# Building an antibody interface around a LexA arginine

An arginine sits near the end of a helix in our target, a LexA repressor DNA-binding domain-containing protein from Pseudomonadota. It offers a binder a positive charge and a long stem to lean against, right beside a loop of exposed backbone.

The target sequence: MNHMSEPRHVLQAPGFTEKQGQYLAFIHAYTLVMGRPPAEADLQRHFGVTPPSVHGMVLGLERAGLIERQPRRARSIAILVEAHELPPLRPRQDQPVKTSVTRY

The starting antibody Fv: VH: EVTLKESGPALVKPTQTLTLTCTFSGFSVSSPVFAPGWIRQPPGKALEWLANIRNSDRKNYNPSLKNRLTISKDTSKNQVVLTMTNMDPVDTATYYCARIQAYGRMVWGQGTMVTVSS VL: DIQMTQSPSSLSASVGDRVTITCLASEDLINLLAWYQQKPGKAPKLLIYAASFLDSGVPSRFSGSGSGTDYTLTISSLQPEDFATYYCQQGDFLSLTFGGGTKVEIK

Modelled complex:
């Protein structure tokens, strides 16, 4: 049974797509683990996608107000979504491209 | 539980500077998720966005008004302040403060009517 | 900056009617489009965000659709409480703008 109007203890859907949510979850988790935000190359490796695809996603997240960044400064991404609103980060093995377990 | 309360003068003379203050309860103006901001509405006319300010202190202004607007926040009072210079009778409007988040989603204050006349 | 053209500026309708309101943007909004309802003397109330997502507590007779530059708010069966002015808003967080509004009046 679905309760569309569940009260405040239920995480509210913030309106981002499933793909956007995975990017936000990865940025959050990466920042917690590494002590600084990911570079776009770290996103490319995790999601197994091309540099233009990652950059397009980053710009879209910025326009939507889901992240803030400084365009001339690497590793400047800050999420603008509360951590409890983020979806669970899916395992890396769900990516279309096989990757080695490394710390980038 | 979130409340937004606008305060400021109800009447301003032409050429004077308007200062409006928004006091927030139920969330912090330092929240990384929300950007406090201001919107106005002249009587019988459309809504017009004025400005917002992020936790990072990054400020965004309506380009048509940016030379007249300044937005700032006072984290110790949990307030956001808008100043608008060189007021004119066409600036007569209800001024709303708002809490803005991703996708432009807003929670609004009640608004405060500001009349500009001699 | 992004120009928002909302149409019609006003319309007359009866209870039970299906109402559609359109919003045209000067550039692709990538679904960064919200709809607000405003009743006289009140602050606007969010209905739809991200083009098609219903805000919490908004009746299901409200729906949003569209993509790119063309967006539509639909009220499937107008109720007495729906007579109000409706605004689209482009939600690009770097430059927020509203459409000119659509006043929905009793026929």
């Amino acid at each position: 049974m679905n309760h569309m109007s569940e009260p405040r203890h239920v995480l509210q859907a913030p309106g981002f797509t499933e793909k956007q949510g995975q990017y936000l979850a990865f940025i959050h988790a990466y920042t917690l683990v590494m002590g600084r935000p990911p570079a776009e190359a770290d996103l490319q490796r995790h999601f197994g996608v091309t540099p233009p695809s990652v950059h397009g996603m980053v710009l879209g997240l910025e326009r939507a107000g889901l992240i803030e960044r400084q365009p001339r400064r690497a590793r400047s991404i800050a999420i603008l979504v509360e951590a409890h609103e983020l979806p669970p980060l899916r395992p890396r093995q769900d990516q279309p491209v096989k990757t080695s377990v490394t710390r980038y | 539980e979130v409340t937004l309360k606008e305060s400021g003068p109800a009447l301003v003379k032409p050429t004077q500077t308007l200062t409006l203050t928004c006091t927030f309860s139920g969330f912090s103006v330092s929240s990384p998720v929300f950007a406090p901001g201001w919107i106005r509405q002249p009587p019988g006319k459309a809504l017009e966005w004025l400005a917002n300010i992020r936790n990072s202190d990054r400020k965004n202004y309506n380009p048509s008004l940016k030379n007249r607007l300044t937005i700032s926040k006072d984290t110790s009072k949990n307030q956001v302040v808008l100043t608008m210079t060189n007021m004119d009778p066409v600036d007569t409007a209800t001024y709303y403060c708002a809490r803005i988040q991703a996708y432009g989603r807003m929670v609004w204050g009640q608004g405060t009517m500001v009349t500009v006349s001699s | 900056d992004i120009q928002m053209t909302q149409s019609p500026s006003s319309l007359s309708a009866s209870v039970g009617d299906r109402v559609t309101i359109t919003c045209l943007a000067s550039e692709d909004l990538i679904n960064l489009l919200a709809w607000y309802q405003q009743k006289p003397g009140k602050a606007p109330k969010l209905l739809i965000y991200a083009a098609s997502f219903l805000d919490s507590g908004v009746p299901s007779r409200f729906s949003g659709s569209g993509s790119g530059t063309d967006y539509t708010l639909t009220i499937s069966s107008l109720q007495p409480e729906d007579f109000a002015t409706y605004y689209c808003q482009q939600g690009d967080f770097l430059s927020l703008t509203f459409g000119g509004g659509t006043k929905v009046e009793i026929k």

HC and LC mark the binder's heavy and light chains, and numbering is sequential along each chain. All structures and binding outcomes here are computational estimates, and none has been measured.

At the start, LC D28, I30, L32, D92 and F93 surround that arginine, target R63. The third HC loop lies across target G15 and A64 to L66, HC R54 and S56 engage target E68, and HC V33 covers target L80 to E82. In each step, a script edits the best design so far, the current lead.

## The heavy-chain loops and the rim around R63

Step 1 changes V to P at HC position 33 and I to F at LC position 30. The valine rests on target L80, V81 and E82, the isoleucine on target R63. This binder is predicted to be a far weaker hit than the current lead. No reliable pose emerges. Proline may distort its loop, or phenylalanine may crowd the arginine.

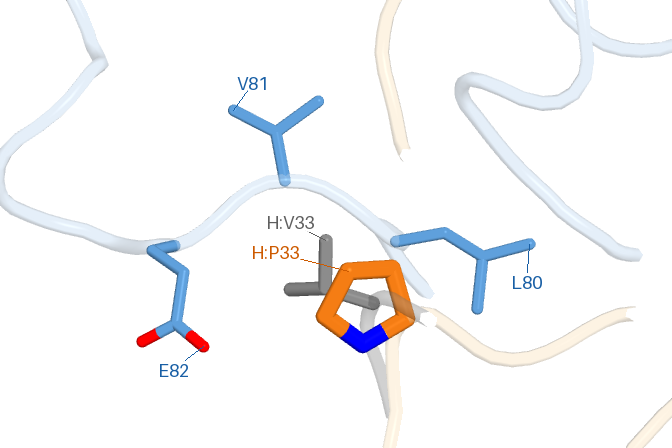
V to P at HC position 33 beside target L80, V81 and E82, with the old side chain gray, the new one orange and target residues blue. Each close-up shows one of several predicted models, with close polar atoms joined by dashes; some don't hold up in repeat predictions, and the text doesn't count them.

Step 2 changes Y to T at HC position 103 and L to K at LC position 29. The tyrosine contacts target G15, A64 and L66, hydrogen-bonds to Q20 and pairs backbones with A64; the leucine only grazes target R63. With these edits, the modelled complex weakens sharply and has no dependable pose. Short, branched threonine may be unable to reach across the tyrosine's patch, though the lysine could also contribute.

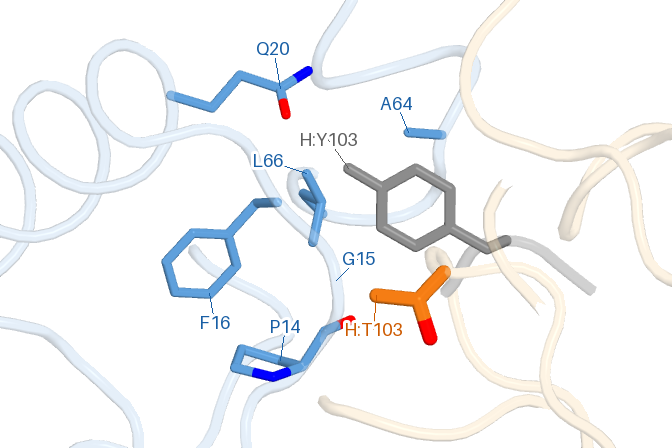
Y to T at HC position 103, overlaid on the earlier pose near target G15, Q20, A64 and L66.

Step 3 changes that same Y to Q at HC position 103, along with R to Q at HC position 58, which brushes target E68 and R69. The predicted effect on binding is neutral. HC Q58 makes no lasting contact, while HC Q103 keeps the backbone bond to target A64 and both touches and hydrogen-bonds to G15. LC A50 also meets target G15. A ring seems dispensable here if other contacts make up for it.

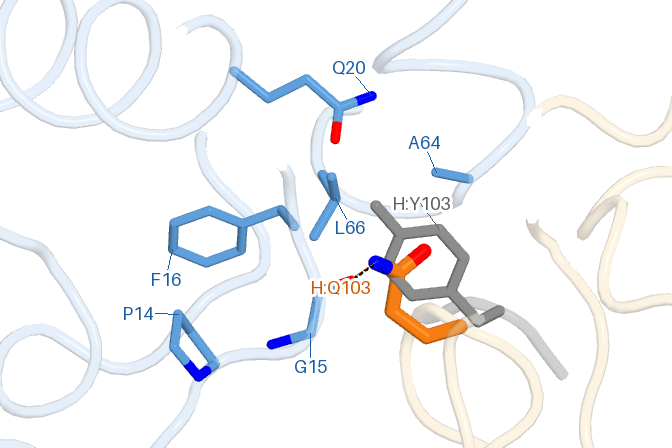
Y to Q at HC position 103 near target G15, Q20, A64 and L66.

## The helix end at R63, A64 and G65

Step 4 changes R to Y at HC position 54 and L to E at LC position 32. The arginine forms a salt bridge with target E68, and the leucine sits against target R63 and A64. The variant is a much weaker predicted hit than the current lead, and cannot be placed with confidence. Possible costs are the lost charge pair and the burial of a carboxylate at a nonpolar contact.

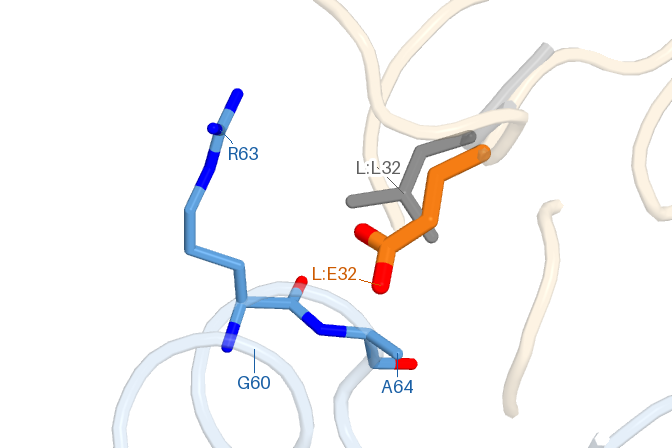
L to E at LC position 32, overlaid on the earlier pose near target G60, R63 and A64.

Step 5 changes L to Y at LC position 29, at the fringe of target R63, and F to L at LC position 93, which pairs backbones with R63 and covers target G65. Owing to these edits, the complex is expected to weaken greatly. There is no trustworthy pose, so contacts cannot explain why.

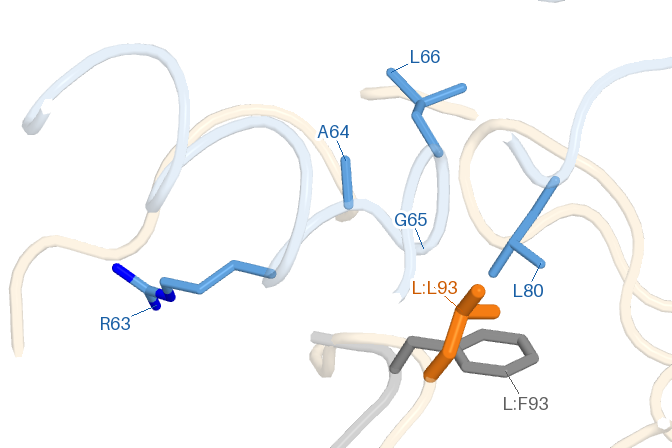
F to L at LC position 93, overlaid on the earlier pose near target R63, G65 and L80.

Step 6 changes A to D at HC position 102, which touches target G65 and L66, and L to E at LC position 32, against target R63 and A64. The computed effect on binding is severely detrimental, with no settled pose. Both edits put charge at nonpolar contacts, where shedding water is probably costly.

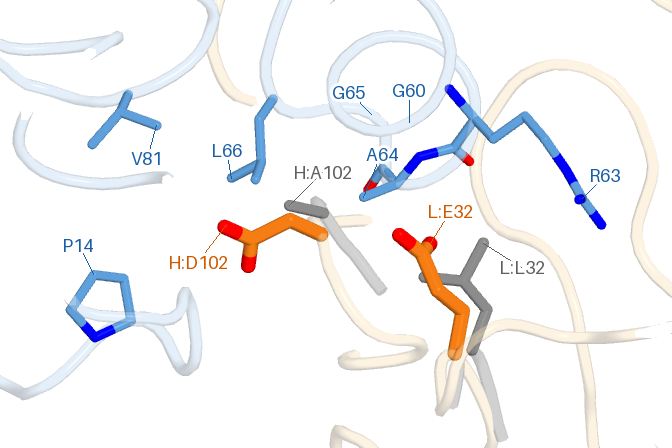
L to E at LC position 32 and A to D at HC position 102, overlaid on the earlier pose near target R63 to L66.

Step 7 revisits those same contacts with A to S at HC position 102 and L to K at LC position 32. This binder is modelled as a far weaker hit than the current lead, and its placement is uncertain. Either charge at LC 32 now accompanies a large loss, suggesting a nonpolar preference, although neither is tested alone.

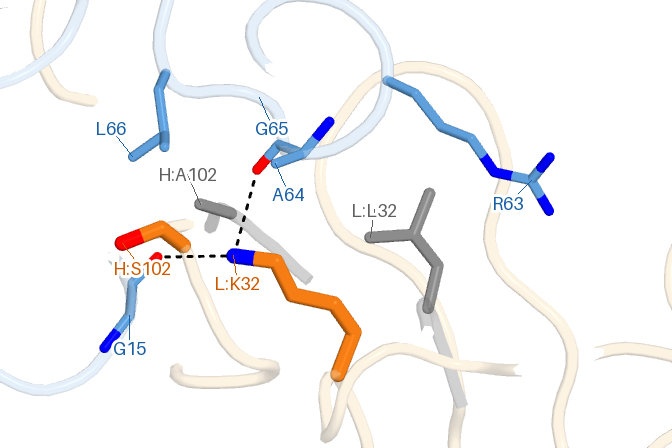
A to S at HC position 102 and L to K at LC position 32 near target G15 and R63 to L66.

## The L80 to E82 stretch, the F16 patch and the first LC loop

Step 8 changes V to S at HC position 33, over target L80 to E82, and F to S at LC position 93, beside target R63 and G65. With these edits, the predicted complex holds about as well as before. The pose shifts, and HC Y103 leaves target L66. HC S33 hydrogen-bonds to target E82, while LC S93 keeps the backbone bond to target R63 and bonds to the E62 backbone. Polar contacts plausibly offset the lost packing.

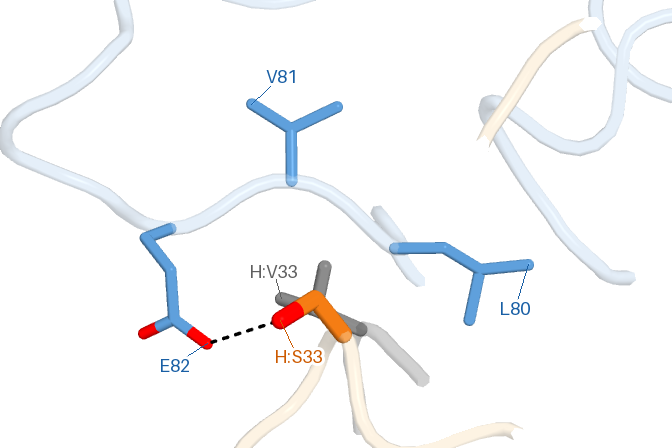
V to S at HC position 33 beside target L80, V81 and E82.

Step 9 repeats V to S at HC position 33 and adds Y to F at HC position 103, removing the hydroxyl from the residue that bonds to target Q20. The expected effect on binding is neutral. HC F103 loses that bond but picks up target F16. HC S33 and S31 bond to target E82 and HC R58 to the target R69 backbone, while HC R54 loses its salt bridge. The gains and losses appear to cancel.

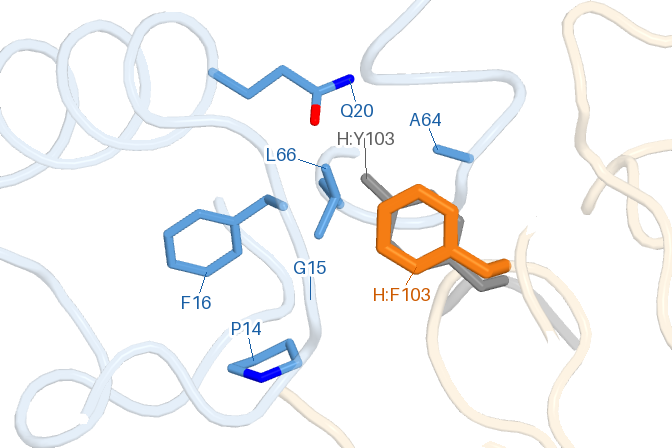
Y to F at HC position 103 near target F16, Q20, A64 and L66.

Step 10, still working from the starting design, changes D to Q at LC position 28 and I to N at LC position 30. The aspartate's backbone bonds to target R63, and the isoleucine leans on it. The prediction is a weaker hit than the current lead. The binder shifts, and neither new residue holds a steady contact, which probably leaves the arginine less well supported.

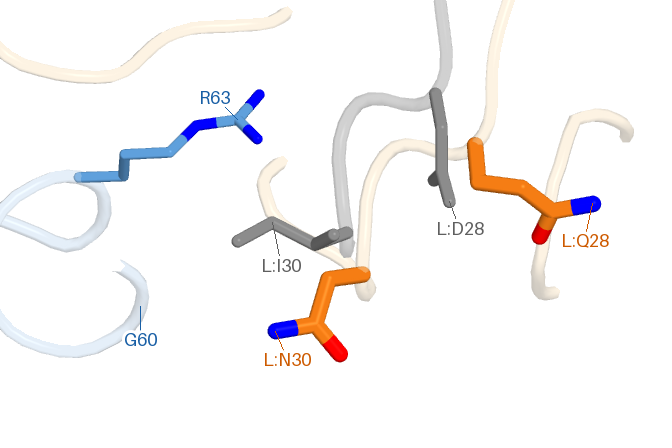
I to N at LC position 30 and D to Q at LC position 28 near target G60 and R63.

Step 11 changes P to R at HC position 32, which skims target L80, and Y to F at HC position 103, on target G15, Q20, A64 and L66. Owing to these edits, the modelled complex strengthens, and both carry forward into the current lead. In a shifted pose, HC F103 trades target Q20 for F16 and keeps its backbone bond to A64. HC R32 only brushes target I79 and L80. The same phenylalanine brings no net gain in step 9, so removing the proline may help the loops settle, but the credit belongs to the pair.

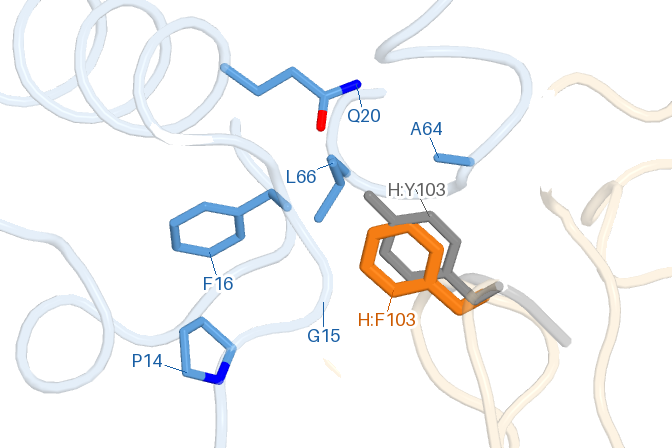
Y to F at HC position 103 among target G15, F16, Q20, A64 and L66.

## The charges at R63 and E68

Step 12 changes F back to Y at HC position 103, on target G15, F16, A64 and L66, and D to T at LC position 92, the salt-bridge partner of target R63. The predicted effect on binding is detrimental. HC Y103 bonds to target Q20 and the G15 backbone, but LC T92 rests on target G65 instead of R63. As the pose moves, LC F93 and Y49 lose their bonds to the target backbone. The missing charge pair is a likely cause.

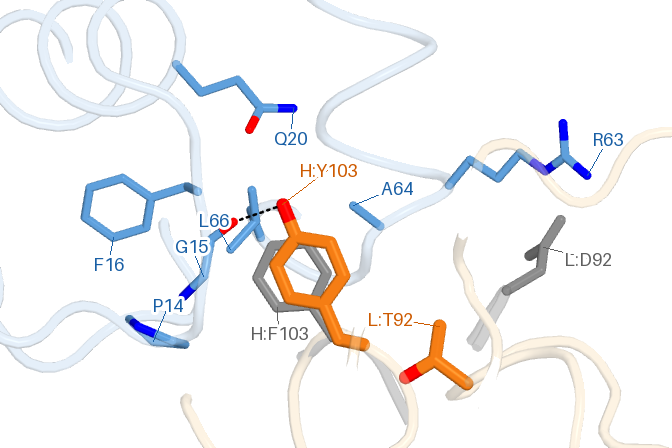
F to Y at HC position 103 and D to T at LC position 92 near target G15, Q20, R63 and A64.

Step 13 changes R to S at HC position 54, now only lightly touching target G65, E68 and L80, and D to Q at LC position 92, paired with target R63. This binder is computed to be a far weaker hit than the current lead. HC S54 hydrogen-bonds to target E68 and LC Q92 to target R63, and HC R105 gains a salt bridge with target E85. Yet the shifted pose parts HC F103 from target A64 and LC Y49 from target A13. The new bonds apparently cannot replace the original charge pair and backbone contacts.

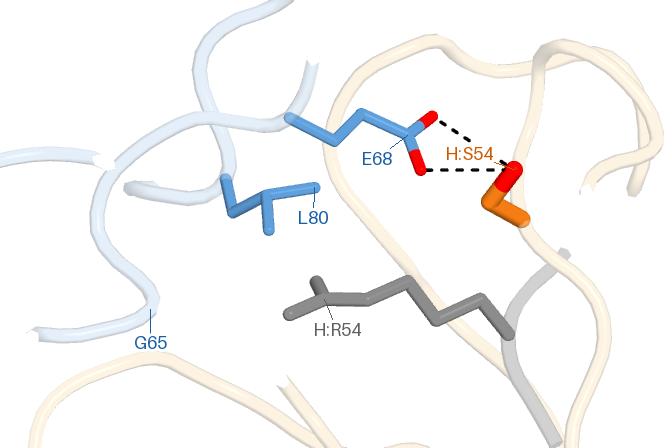
R to S at HC position 54 near target G65, E68 and L80.

## From A64 across to the P14 loop

Step 14 changes R to Y at HC position 54, loosely beside target E68, and L to H at LC position 32, against target R63 and A64. With these edits, the predicted complex weakens drastically, leaving no credible pose. Histidine's flat, polar ring may fit poorly where leucine sits, though the tyrosine cannot be cleared of blame.

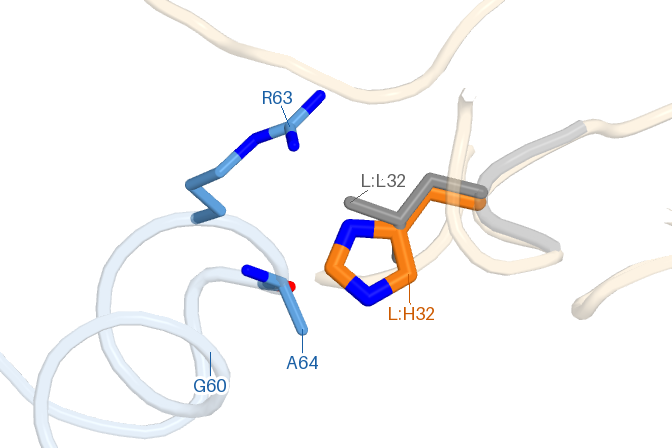
L to H at LC position 32, overlaid on the earlier pose near target G60, R63 and A64.

Step 15 changes R to Y at HC position 32, which grazes target I79 and L80, and L to V at LC position 32, on target R63 and A64. The modelled effect on binding is strongly detrimental. The binder moves, bringing HC Y32 onto target A78 and HC Q101 to target E82. LC V32 hardly reaches target A64, and HC F103 leaves it while gaining target P14 and V81. Being nonpolar may not suffice at LC 32 without leucine's length.

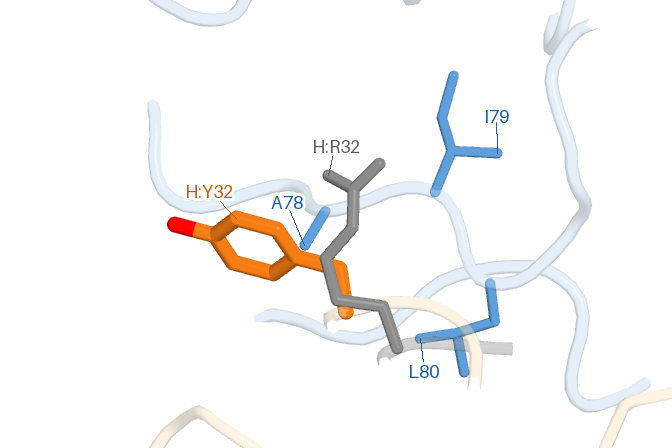
R to Y at HC position 32 beside target A78, I79 and L80.

Step 16 changes L to D at LC position 32, at that same helix end, and Y to V at LC position 49, a framework residue that covers target G15 and bonds to the A13 backbone. The result is a much weaker predicted hit than the current lead, with no well-defined pose. Aspartate probably suits the leucine's niche poorly, and valine lacks the tyrosine's reach and hydroxyl.

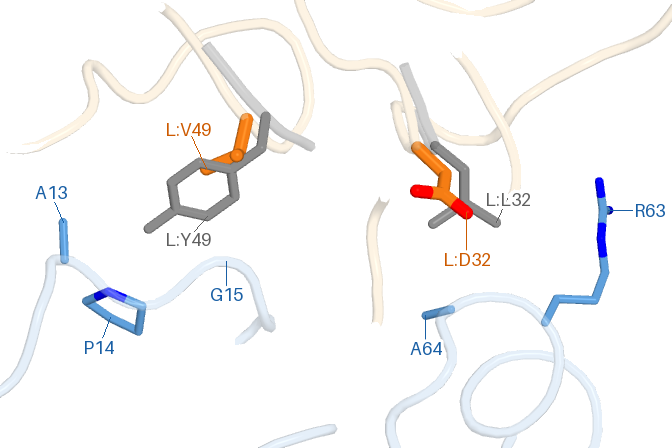
L to D at LC position 32 and Y to V at LC position 49, overlaid on the earlier pose near target A13, G15, R63 and A64.

Step 17 changes A to Y at HC position 102, on target G65 and L66, and F to N at LC position 53, on target G15. Owing to these edits, the complex is predicted to strengthen greatly, and the variant becomes the current lead. HC Y102 keeps the alanine's contacts, extends to target P14, F16, V81 and E85, and hydrogen-bonds to E85. LC N53 scarcely meets target G15, while LC I30 gains target G60. The tyrosine plausibly fills a mostly nonpolar hollow, although its effect is not separated from the asparagine's.

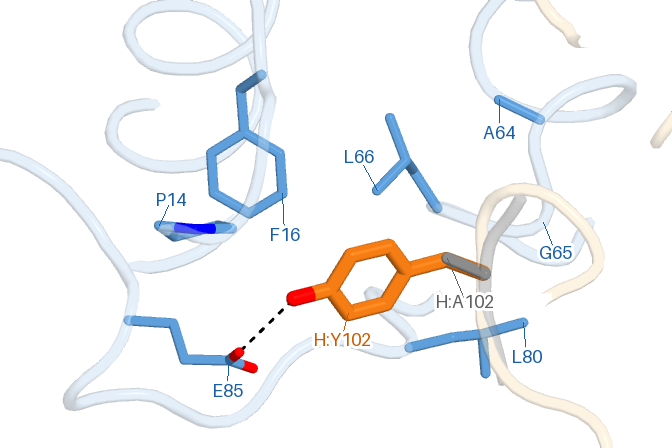
A to Y at HC position 102 near target P14, F16, G65, L66 and E85.

## The whole interface

The best design overall comes from step 17 and is predicted to bind far better than the start. It carries P to R at HC position 32, A to Y at HC position 102, Y to F at HC position 103 and F to N at LC position 53. Its confidently modelled interface also includes the salt bridge from HC R54 to target E68, and hydrogen bonds from LC Y49, L54 and S56 to target Q12.

Its sequence: VH: EVTLKESGPALVKPTQTLTLTCTFSGFSVSSRVFAPGWIRQPPGKALEWLANIRNSDRKNYNPSLKNRLTISKDTSKNQVVLTMTNMDPVDTATYYCARIQYFGRMVWGQGTMVTVSS VL: DIQMTQSPSSLSASVGDRVTITCLASEDLINLLAWYQQKPGKAPKLLIYAASNLDSGVPSRFSGSGSGTDYTLTISSLQPEDFATYYCQQGDFLSLTFGGGTKVEIK

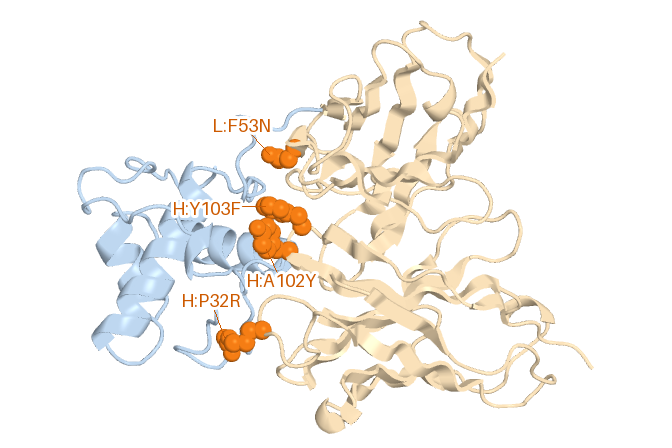
The final complex, with the target pale blue, the binder pale orange and side chains that differ from the start as orange spheres.

Every edit comes paired with another, so preferences at single positions remain inferences. The predictions favor neighboring aromatics in the third HC loop: tyrosine at HC 102, reaching across target P14, F16, L66 and V81 to E85, and phenylalanine at HC 103, with its backbone bonded to target A64. Around target R63, they favor a negative charge at LC 92, isoleucine at LC 30, leucine at LC 32 and an intact backbone bond from LC 93. HC R54 and S56 provide charged and polar partners for target E68, and LC Y49 holds the loop at target A13.

There appears to be room for serine at HC 33 and LC 93, and for glutamine at HC 103. The predictions argue against charged, polar or shorter side chains at LC 32, against neutralizing LC D92, and against gaining outlying contacts at the expense of the backbone bonds to target R63 and A64.